# Designing an antibody Fv against an ArsR family transcriptional regulator

The target, an ArsR family transcriptional regulator: MTNRPDPPPSAATGDSGETGAVLAALADPTRRQVVALLAERGAATATSLARELPVTRQAVVQHLAVLKQAGVVRSEKSGRDVLFELEPASLTGAARWMDAVAARWDQRLATLKAMVEHDARETAG

The starting Fv, numbered sequentially along each chain: VH: QVQLVQSGAEVKKPGASVKVSCKASGYTSTFGPMHWVRQAPGQGLEWMGYITLLFGFTSYHQNFKDRVTMTRDTSISTAYMELSRLRSDDTAVYYCARDNGKSYVGHLMSIWGQGTTVTVSS VL: DIVMSQSPSSLSASVGDRVTITCKSSQSLYLEDESRNYLAWYQQKPGKSPKLLIYWASTRESGVPDRFSGSGSGTDFTLTISSLQPEDFATYYCQQDLNLYTFGQGTKLEIK

Modelled complex:
């Protein structure tokens, strides 16, 4: 039985590429604020989001384009409006990857504890 | 059923400061800015600025930028406007106003507080 | 700042009259990619808070009677009350919300 931990999900298996795009899109603090506003509101136009942020409407449109390309938001036309809302599947995927990494670390600590406890019993004995 | 309830009338001397509060009653959303608008006796409406409730970003009209501070406390659904170095021409009714949250428009002044009279006199 | 000018400053009218109030902005309020004008109208009665009537130049706020209508585009806008009622005597303000926020100086509508 190998003690080598499994590698994190990779781009070659699909999740690493999607997770990487999500994380890159969320690196910008304004884009995180846009995401938080959409989570609070449900759906919003670029104009209404810009009223909440210290950036121009054009900057919000550009941020929404980046979020959309990363799969973090989706858009739908409603009359003359373009409504944006969160795409929760992409956020859930990134969150699962982060949880998996954290769980592997906990697993390594548990293995280390067991090894230390085993060595102590053998030395005492 | 959202209501904005403002603090009571204030009488101040020139050079003092005033802090007016605006509490949302029956309201749960933090989406949209809270605006402050004042009206001197017999005069029109004058937009002073806004604060966004979720993140606390502010945008102030140039005429007030160096004397106004807008804050909010989301834990008690309350916004504040503080105006410093008061002058007699700051005598006015001060209103808070915001969007009702029923559409995605997000920036309208569809709900108004009852107004707070601030009197600045020697 | 976008300057808003209203006309007339005051107006006397009788119940049942058709009333027209105009508003002119120093810059176009038309946002091309939304095909919208960012112009709103408010009503204010003495001692009361303003009440939103119209936004996007011609869209009535919920609960506003259909005798109130807004029209115009670019720099020239009109509020029309088609058949004046006793409760319509008030001061009316236009307001731009394209670039920050600016109110017109108001139009006082009085009973004749």
């Amino acid at each position: 039985m190998t003690n080598r931990p499994d590698p994190p999900p990779s781009a070659a298996t699909g999740d690493s590429g999607e997770t990487g795009a999500v994380l890159a899109a969320l690196a910008d603090p304004t884009r995180r604020q846009v995401v938080a506003l959409l989570a609070e509101r449900g759906a919003a136009t670029a104009t209404s989001l810009a009223r909440e942020l210290p950036v121009t409407r054009q900057a919000v449109v550009q941020h929404l384009a980046v979020l959309k390309q990363a799969g973090v938001v989706r858009s739908e036309k409603s009359g003359r409006d373009v409504l944006f809302e969160l795409e929760p599947a992409s956020l859930t995927g990134a969150a699962r990857w982060m949880d998996a990494v954290a769980a592997r670390w906990d697993q390594r600590l548990a293995t280390l504890k067991a090894m230390v406890e085993h060595d102590a019993r053998e030395t005492a004995g | 059923q959202v209501q904005l309830v403002q603090s009571g009338a204030e009488v101040k001397k020139p050079g003092a400061s005033v802090k007016v509060s605006c509490k949302a009653s029956g309201y749960t959303s933090t989406f949209g800015p809270m605006h402050w608008v004042r009206q001197a006796p017999g005069q029109g409406l004058e937009w002073m600025g806004y604060i966004t409730l979720l993140f606390g970003f502010t945008s102030y009209h140039q005429n007030f930028k160096d004397r106004v501070t807008m804050t909010r406390d989301t834990s008690i659904s309350t916004a504040y406007m503080e105006l410093s170095r008061l002058r007699s021409d700051d005598t006015a009714v001060y209103y808070c106003a915001r969007d009702n949250g029923k559409s995605y428009v997000g920036h309208l002044m569809s709900i108004w507080g009852q107004g707070t009279t601030v009197t600045v006199s020697s | 700042d976008i300057v808003m000018s209203q006309s007339p400053s005051s107006l006397s009218a009788s119940v049942g009259d058709r009333v027209t109030i105009t508003c002119k902005s120093s810059q176009s309020l038309y946002l091309e990619d939304e095909s919208r004008n960012y112009l709103a109208w408010y009503q204010q009665k003495p001692g009361k808070s303003p009440k939103l009537l119209i936004y996007w130049a011609s869209t009535r706020e919920s609960g506003v009677p259909d005798r109130f209508s807004g029209s115009g585009s670019g720099t020239d806008f009109t509020l029309t009350i088609s058949s004046l009622q006793p409760e319509d005597f008030a001061t009316y303000y236009c307001q731009q919300d394209l670039n920050l926020y600016t109110f017109g100086q108001g139009t006082k509508l009085e009973i004749k």

Every structure here is computed rather than measured, and every verdict on binding is a prediction drawn from a modelled interface.

## 1. VH 103 and 104

What happens when we mutate VH Ser103 to Trp and VH Tyr104 to Asn in the starting design, our first reference?

Result: The variant is predicted to destabilize the complex severely. In the reference, backbone hydrogen bonds join VH Ser103 to target Arg41 and VH Tyr104 to target Ser48. The tyrosine also lies against target Thr45, Asp81 and Leu83, hydrogen-bonding to the aspartate. The variant cannot be placed reliably, so its contacts are unknown.

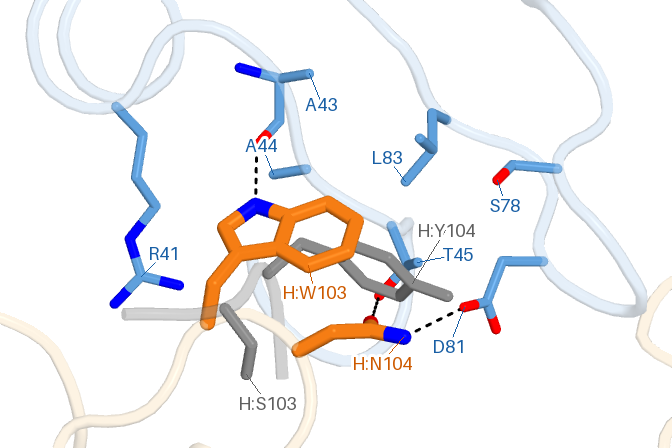
VH Tyr104 to Asn and Ser103 to Trp near target Arg41, Asp81 and Leu83, with old side chains gray, new ones orange and target residues blue. Throughout, dashed lines are the polar contacts of just the one model drawn; the discussion ignores those that don't recur across predictions.

## 2. VH 31 and 57, VL 33

How do VH Phe31 to Arg, VH Phe57 to His and VL Asp33 to Gly fare together?

Result: They underperform badly in silico, with no dependable binding geometry. In the reference, VH Phe31 covers target Leu37 and Arg41, VH Phe57 covers target Gln33, Leu53 and Pro54, and VL Asp33 forms a salt bridge with target Arg57. Polar replacements may suit those leucines poorly, and glycine cannot keep the bridge.

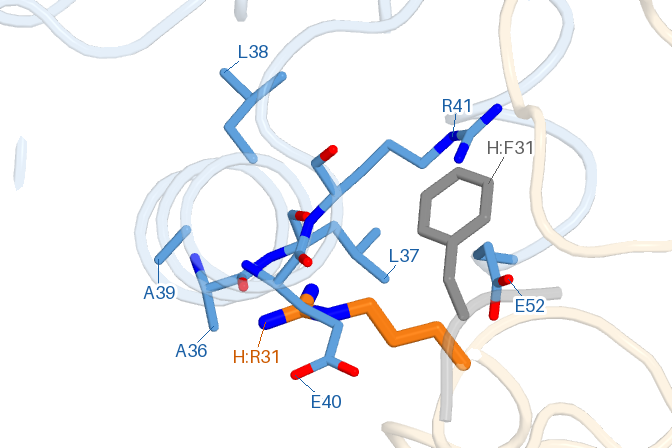
VH Phe31 to Arg, overlaid on the reference pose, near target Leu37, Glu40 and Arg41.

## 3. VH 53, VL 36

What about VH Leu53 to His with VL Arg36 to Trp?

Result: The modelled interface deteriorates sharply, and the Fv's placement becomes uncertain. VH Leu53 only grazes target Glu52 in the reference. VL Arg36 forms a salt bridge with target Asp81 and rests against target Arg80 despite their like charges. Tryptophan could stack on an arginine but offers no charge for the aspartate.

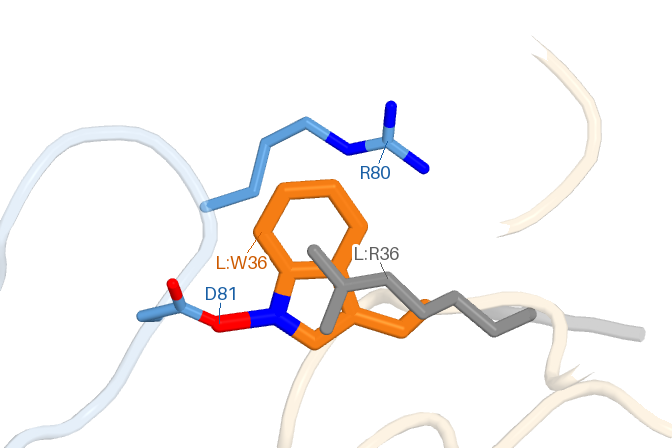
VL Arg36 to Trp beside target Arg80 and Asp81.

## 4. VH 106, VL 34

What would you expect from VH Gly106 to Pro and VL Glu34 to Ser?

Result: The pair is computed to be strongly unfavorable, and no trustworthy pose emerges. The original VL Glu34 hydrogen-bonds to target Thr47 and pairs with target Arg57, whereas serine is shorter and neutral. VH Gly106 has no consistent target contact, though proline might distort its loop.

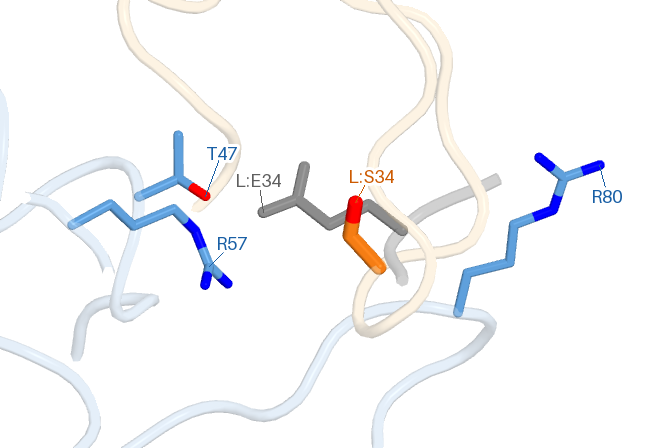
VL Glu34 to Ser near target Thr47, Arg57 and Arg80.

## 5. VH 31 and 54

Which way do VH Phe31 to His and VH Leu54 to Phe move the prediction?

Result: They are predicted to improve binding, and this variant becomes the reference. VH His31 keeps target Arg41 but releases Leu37. VH Phe54 retains the leucine's contacts with target Ala36 and Leu37 and adds Glu40, while VH Phe55 loses target Ala36. The larger side chain may cover this helix better, but neither mutation is tested alone.

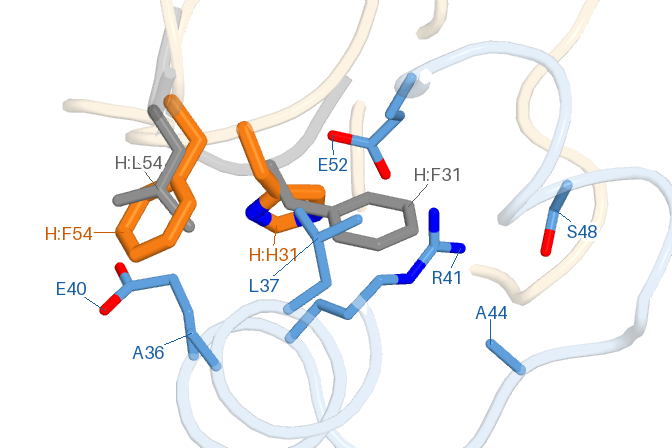
VH Phe31 to His and Leu54 to Phe near target Ala36, Leu37, Glu40 and Arg41.

## 6. VH 106 and 107, VL 36

What follows from VH Gly106 to Ile, VH His107 to Glu and VL Arg36 to Phe?

Result: Predicted binding is greatly impaired. In the reference, VH Gly106 skims target Ser48 and VH His107 leans on target Arg51. Glutamate looks like a natural partner for that arginine, but there is no reliable pose to check. Removing VL Arg36's salt bridge to target Asp81 is again a possible cause.

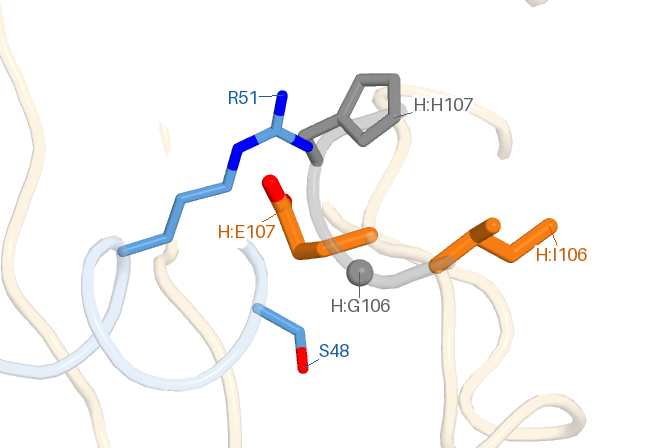
VH His107 to Glu and Gly106 to Ile beside target Ser48 and Arg51.

## 7. VH 50, VL 38

What if we mutate VH Tyr50 to Glu and VL Tyr38 to Val?

Result: The variant underperforms in silico. VH Tyr50 brushes target Arg51 and VL Tyr38 sits against target Thr47, while neither replacement holds a steady contact. VL Asp97 gains packing and a salt bridge with target Arg51, apparently too little compensation.

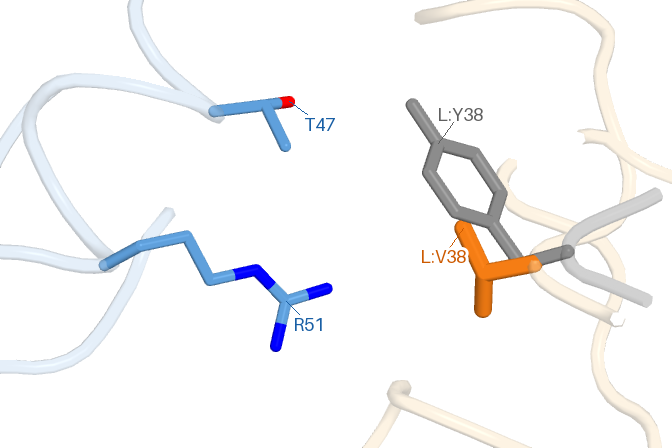
VL Tyr38 to Val near target Thr47 and Arg51.

## 8. VH 107, VL 98

How does the complex respond to VH His107 to Leu and VL Leu98 to Tyr?

Result: The modelled interface improves, and both mutations carry forward. Where histidine meets only target Arg51, VH Leu107 spans target Ser48, Arg51 and Glu52, adding a backbone hydrogen bond to the arginine. Leucine plausibly fits against the carbon portions of these polar residues. VL Tyr98 loses the leucine's faint touch on target Arg51, though it could act indirectly.

Elsewhere, VH Val105 gains packing against target Thr45, as do VL Tyr38 and Asp97 against target Arg51. VH Thr30 loses a hydrogen bond to target Glu40.

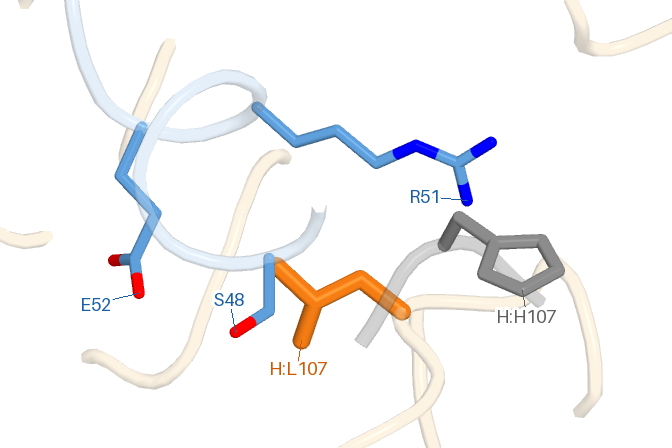
VH His107 to Leu beside target Ser48, Arg51 and Glu52.

## 9. VH 33 and 104, VL 35

Where do VH Pro33 to Leu, VH Tyr104 to Pro and VL Ser35 to Asn lead?

Result: The combination is computed to be highly unfavorable, leaving the pose unresolved. In the reference, VH Pro33 lightly touches target Arg51, and VH Tyr104 now rests on target Ala43. Backbone hydrogen bonds link that tyrosine to target Ser48 and VL Ser35 to target Arg80. Any of the mutations could reshape a loop.

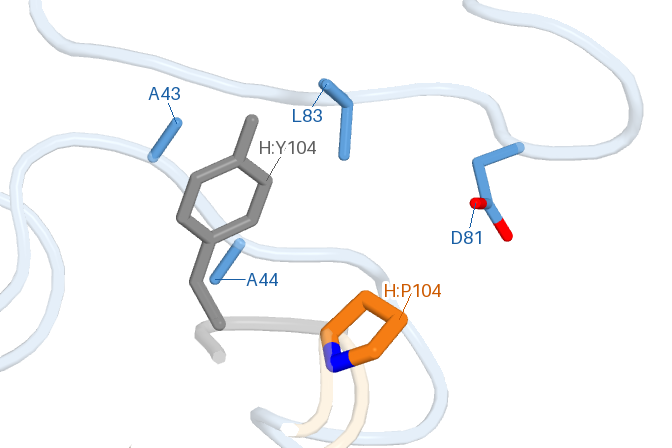
VH Tyr104 to Pro, overlaid on the reference pose, near target Ala43, Asp81 and Leu83.

## 10. VH 104, VL 35

And with just VH Tyr104 to Pro and VL Ser35 to Asn?

Result: This pair is predicted to destabilize the complex greatly, so the previous decline does not require mutating VH Pro33. The backbone bonds to target Ser48 and Arg80 may be disturbed, but the model is too uncertain to tell.

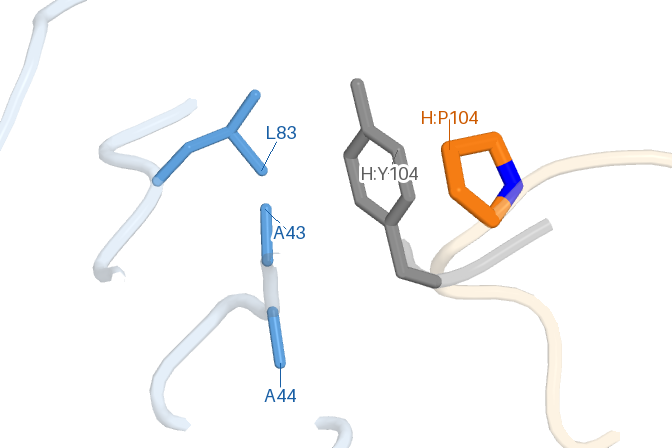
VH Tyr104 to Pro near target Ala43, Ala44 and Leu83.

## 11. VH 33 and 104

What of the other pairing, VH Pro33 to Leu with VH Tyr104 to Pro?

Result: It also underperforms heavily in silico, with no credible placement against target Ala43, Ser48 or Arg51. VH Pro104 is common to these three variants, but it always has company, so its own effect is unknown.

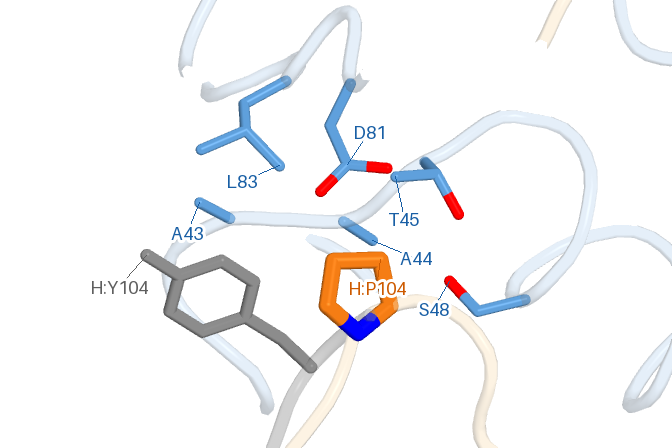
VH Tyr104 to Pro, overlaid on the reference pose, near target Ala43, Ser48 and Leu83.

## 12. VH 104, 106 and 108

What happens when VH Tyr104 to Pro accompanies VH Gly106 to Asn and VH Leu108 to Asn?

Result: The trio is predicted to stabilize the complex and gives us a new reference. VH Pro104 keeps target Ala43 and the backbone bond to Ser48, adding packing against Leu83 and a backbone bond to Arg41. VH Ser29 and Thr30 gain contacts with target Glu40, and VH His31 with target Glu52, while VH Leu107 loses its backbone bond to target Arg51.

Neither asparagine steadily touches the target. They may instead let CDR-H3 adopt a shape that accommodates proline.

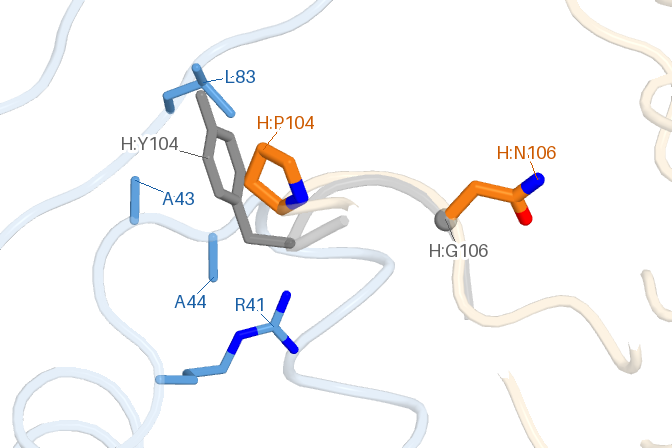
VH Tyr104 to Pro and Gly106 to Asn with target Arg41, Ala43 and Leu83.

## 13. VH 105 and 107, VL 101

How would you rank VH Val105 to Asn, VH Leu107 to His and VL Tyr101 to Phe?

Result: Predicted binding is essentially unchanged, and the reference stays. VH Asn105 gives up target Thr45 but hydrogen-bonds to Asp81. VH His107 keeps the leucine's packing and adds hydrogen bonds to target Arg41 and Ser48.

However, VL Phe101 lacks the hydroxyl that bonds to target Arg51. VH Ser29 and Thr30 also lose target Glu40, and VH Pro104 loses target Ala43. Gains and losses appear to cancel.

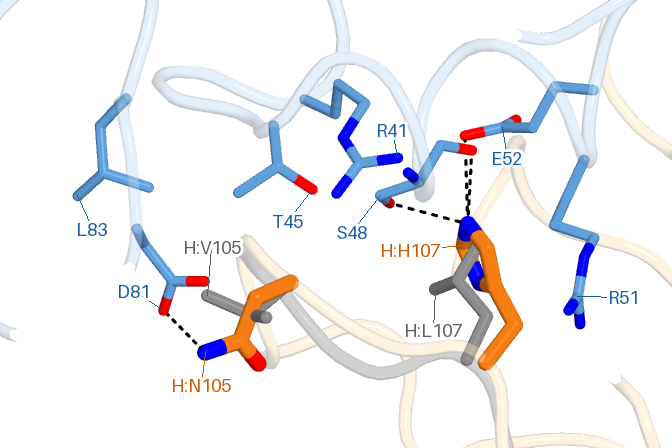
VH Leu107 to His and Val105 to Asn near target Arg41, Ser48, Arg51 and Asp81.

## 14. VH 31 and 54

What do VH His31 to Tyr and VH Phe54 to Leu do?

Result: The modelled interface deteriorates. VH Tyr31 keeps target Arg41 but trades Glu52 for Glu40, which VH Ser29 and Thr30 release. VH Leu54 holds target Leu37 and Glu40 but misses Ala36. This supports the histidine and phenylalanine pairing without separating their contributions.

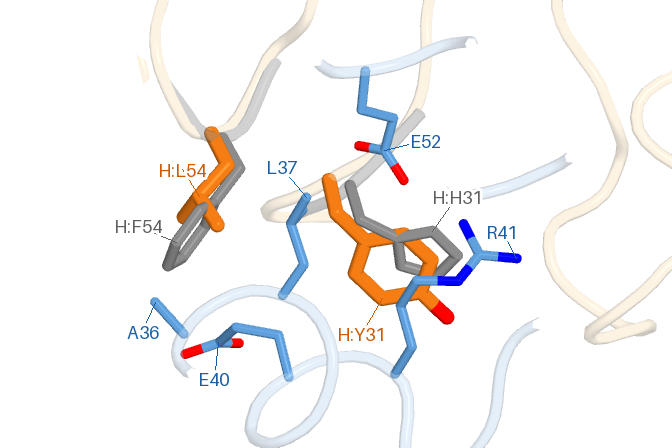
VH Phe54 to Leu and His31 to Tyr near target Ala36, Glu40, Arg41 and Glu52.

## 15. VL 33 and 38

What is the effect of VL Asp33 to Leu with VL Tyr38 to Asn?

Result: The mutations are predicted to impair binding. VL Leu33 reaches target Val61 but forfeits the salt bridge and packing with Arg57. VL Asn38 leaves target Thr47 and only grazes Arg51, while VH Pro104 loses target Ala43. The new hydrophobic contact seems a poor exchange.

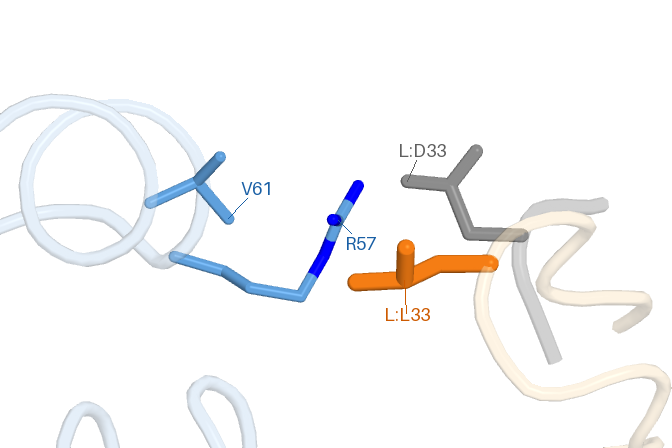
VL Asp33 to Leu near target Arg57 and Val61.

## What does this target want from a binder?

The best design is variant 12: VH: QVQLVQSGAEVKKPGASVKVSCKASGYTSTHGPMHWVRQAPGQGLEWMGYITLFFGFTSYHQNFKDRVTMTRDTSISTAYMELSRLRSDDTAVYYCARDNGKSPVNLNMSIWGQGTTVTVSS VL: DIVMSQSPSSLSASVGDRVTITCKSSQSLYLEDESRNYLAWYQQKPGKSPKLLIYWASTRESGVPDRFSGSGSGTDFTLTISSLQPEDFATYYCQQDYNLYTFGQGTKLEIK

It carries VH His31, Phe54, Pro104, Asn106, Leu107 and Asn108, plus VL Tyr98. It far outperforms the start in silico, although confidence in its modelled interface is only moderate.

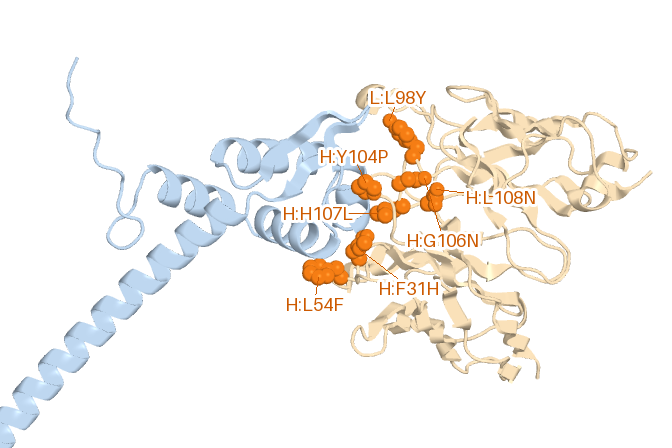
The final complex, with the target pale blue, the binder pale orange and side chains that differ from the start as orange spheres.

The predictions favor aromatic rings at VH 54, 55 and 57 over the patch around target Leu37 and Leu53, with VH His31 against target Arg41 and Glu52. In CDR-H3 they favor nonpolar packing: VH Pro104 on target Ala43 and Leu83, VH Val105 on target Thr45, and VH Leu107 across target Ser48, Arg51 and Glu52. A variant with polar residues at VH 105 and 107 does about as well, and the proline is favored only alongside VH Asn106 and Asn108.

On VL, they favor keeping complementary charges, Asp33 for target Arg57 and Arg36 for target Asp81, with VL Glu34 and Tyr38 at target Thr47. They argue against removing those salt bridges or shrinking VL Tyr38, though each warning rests on mutations made in combination.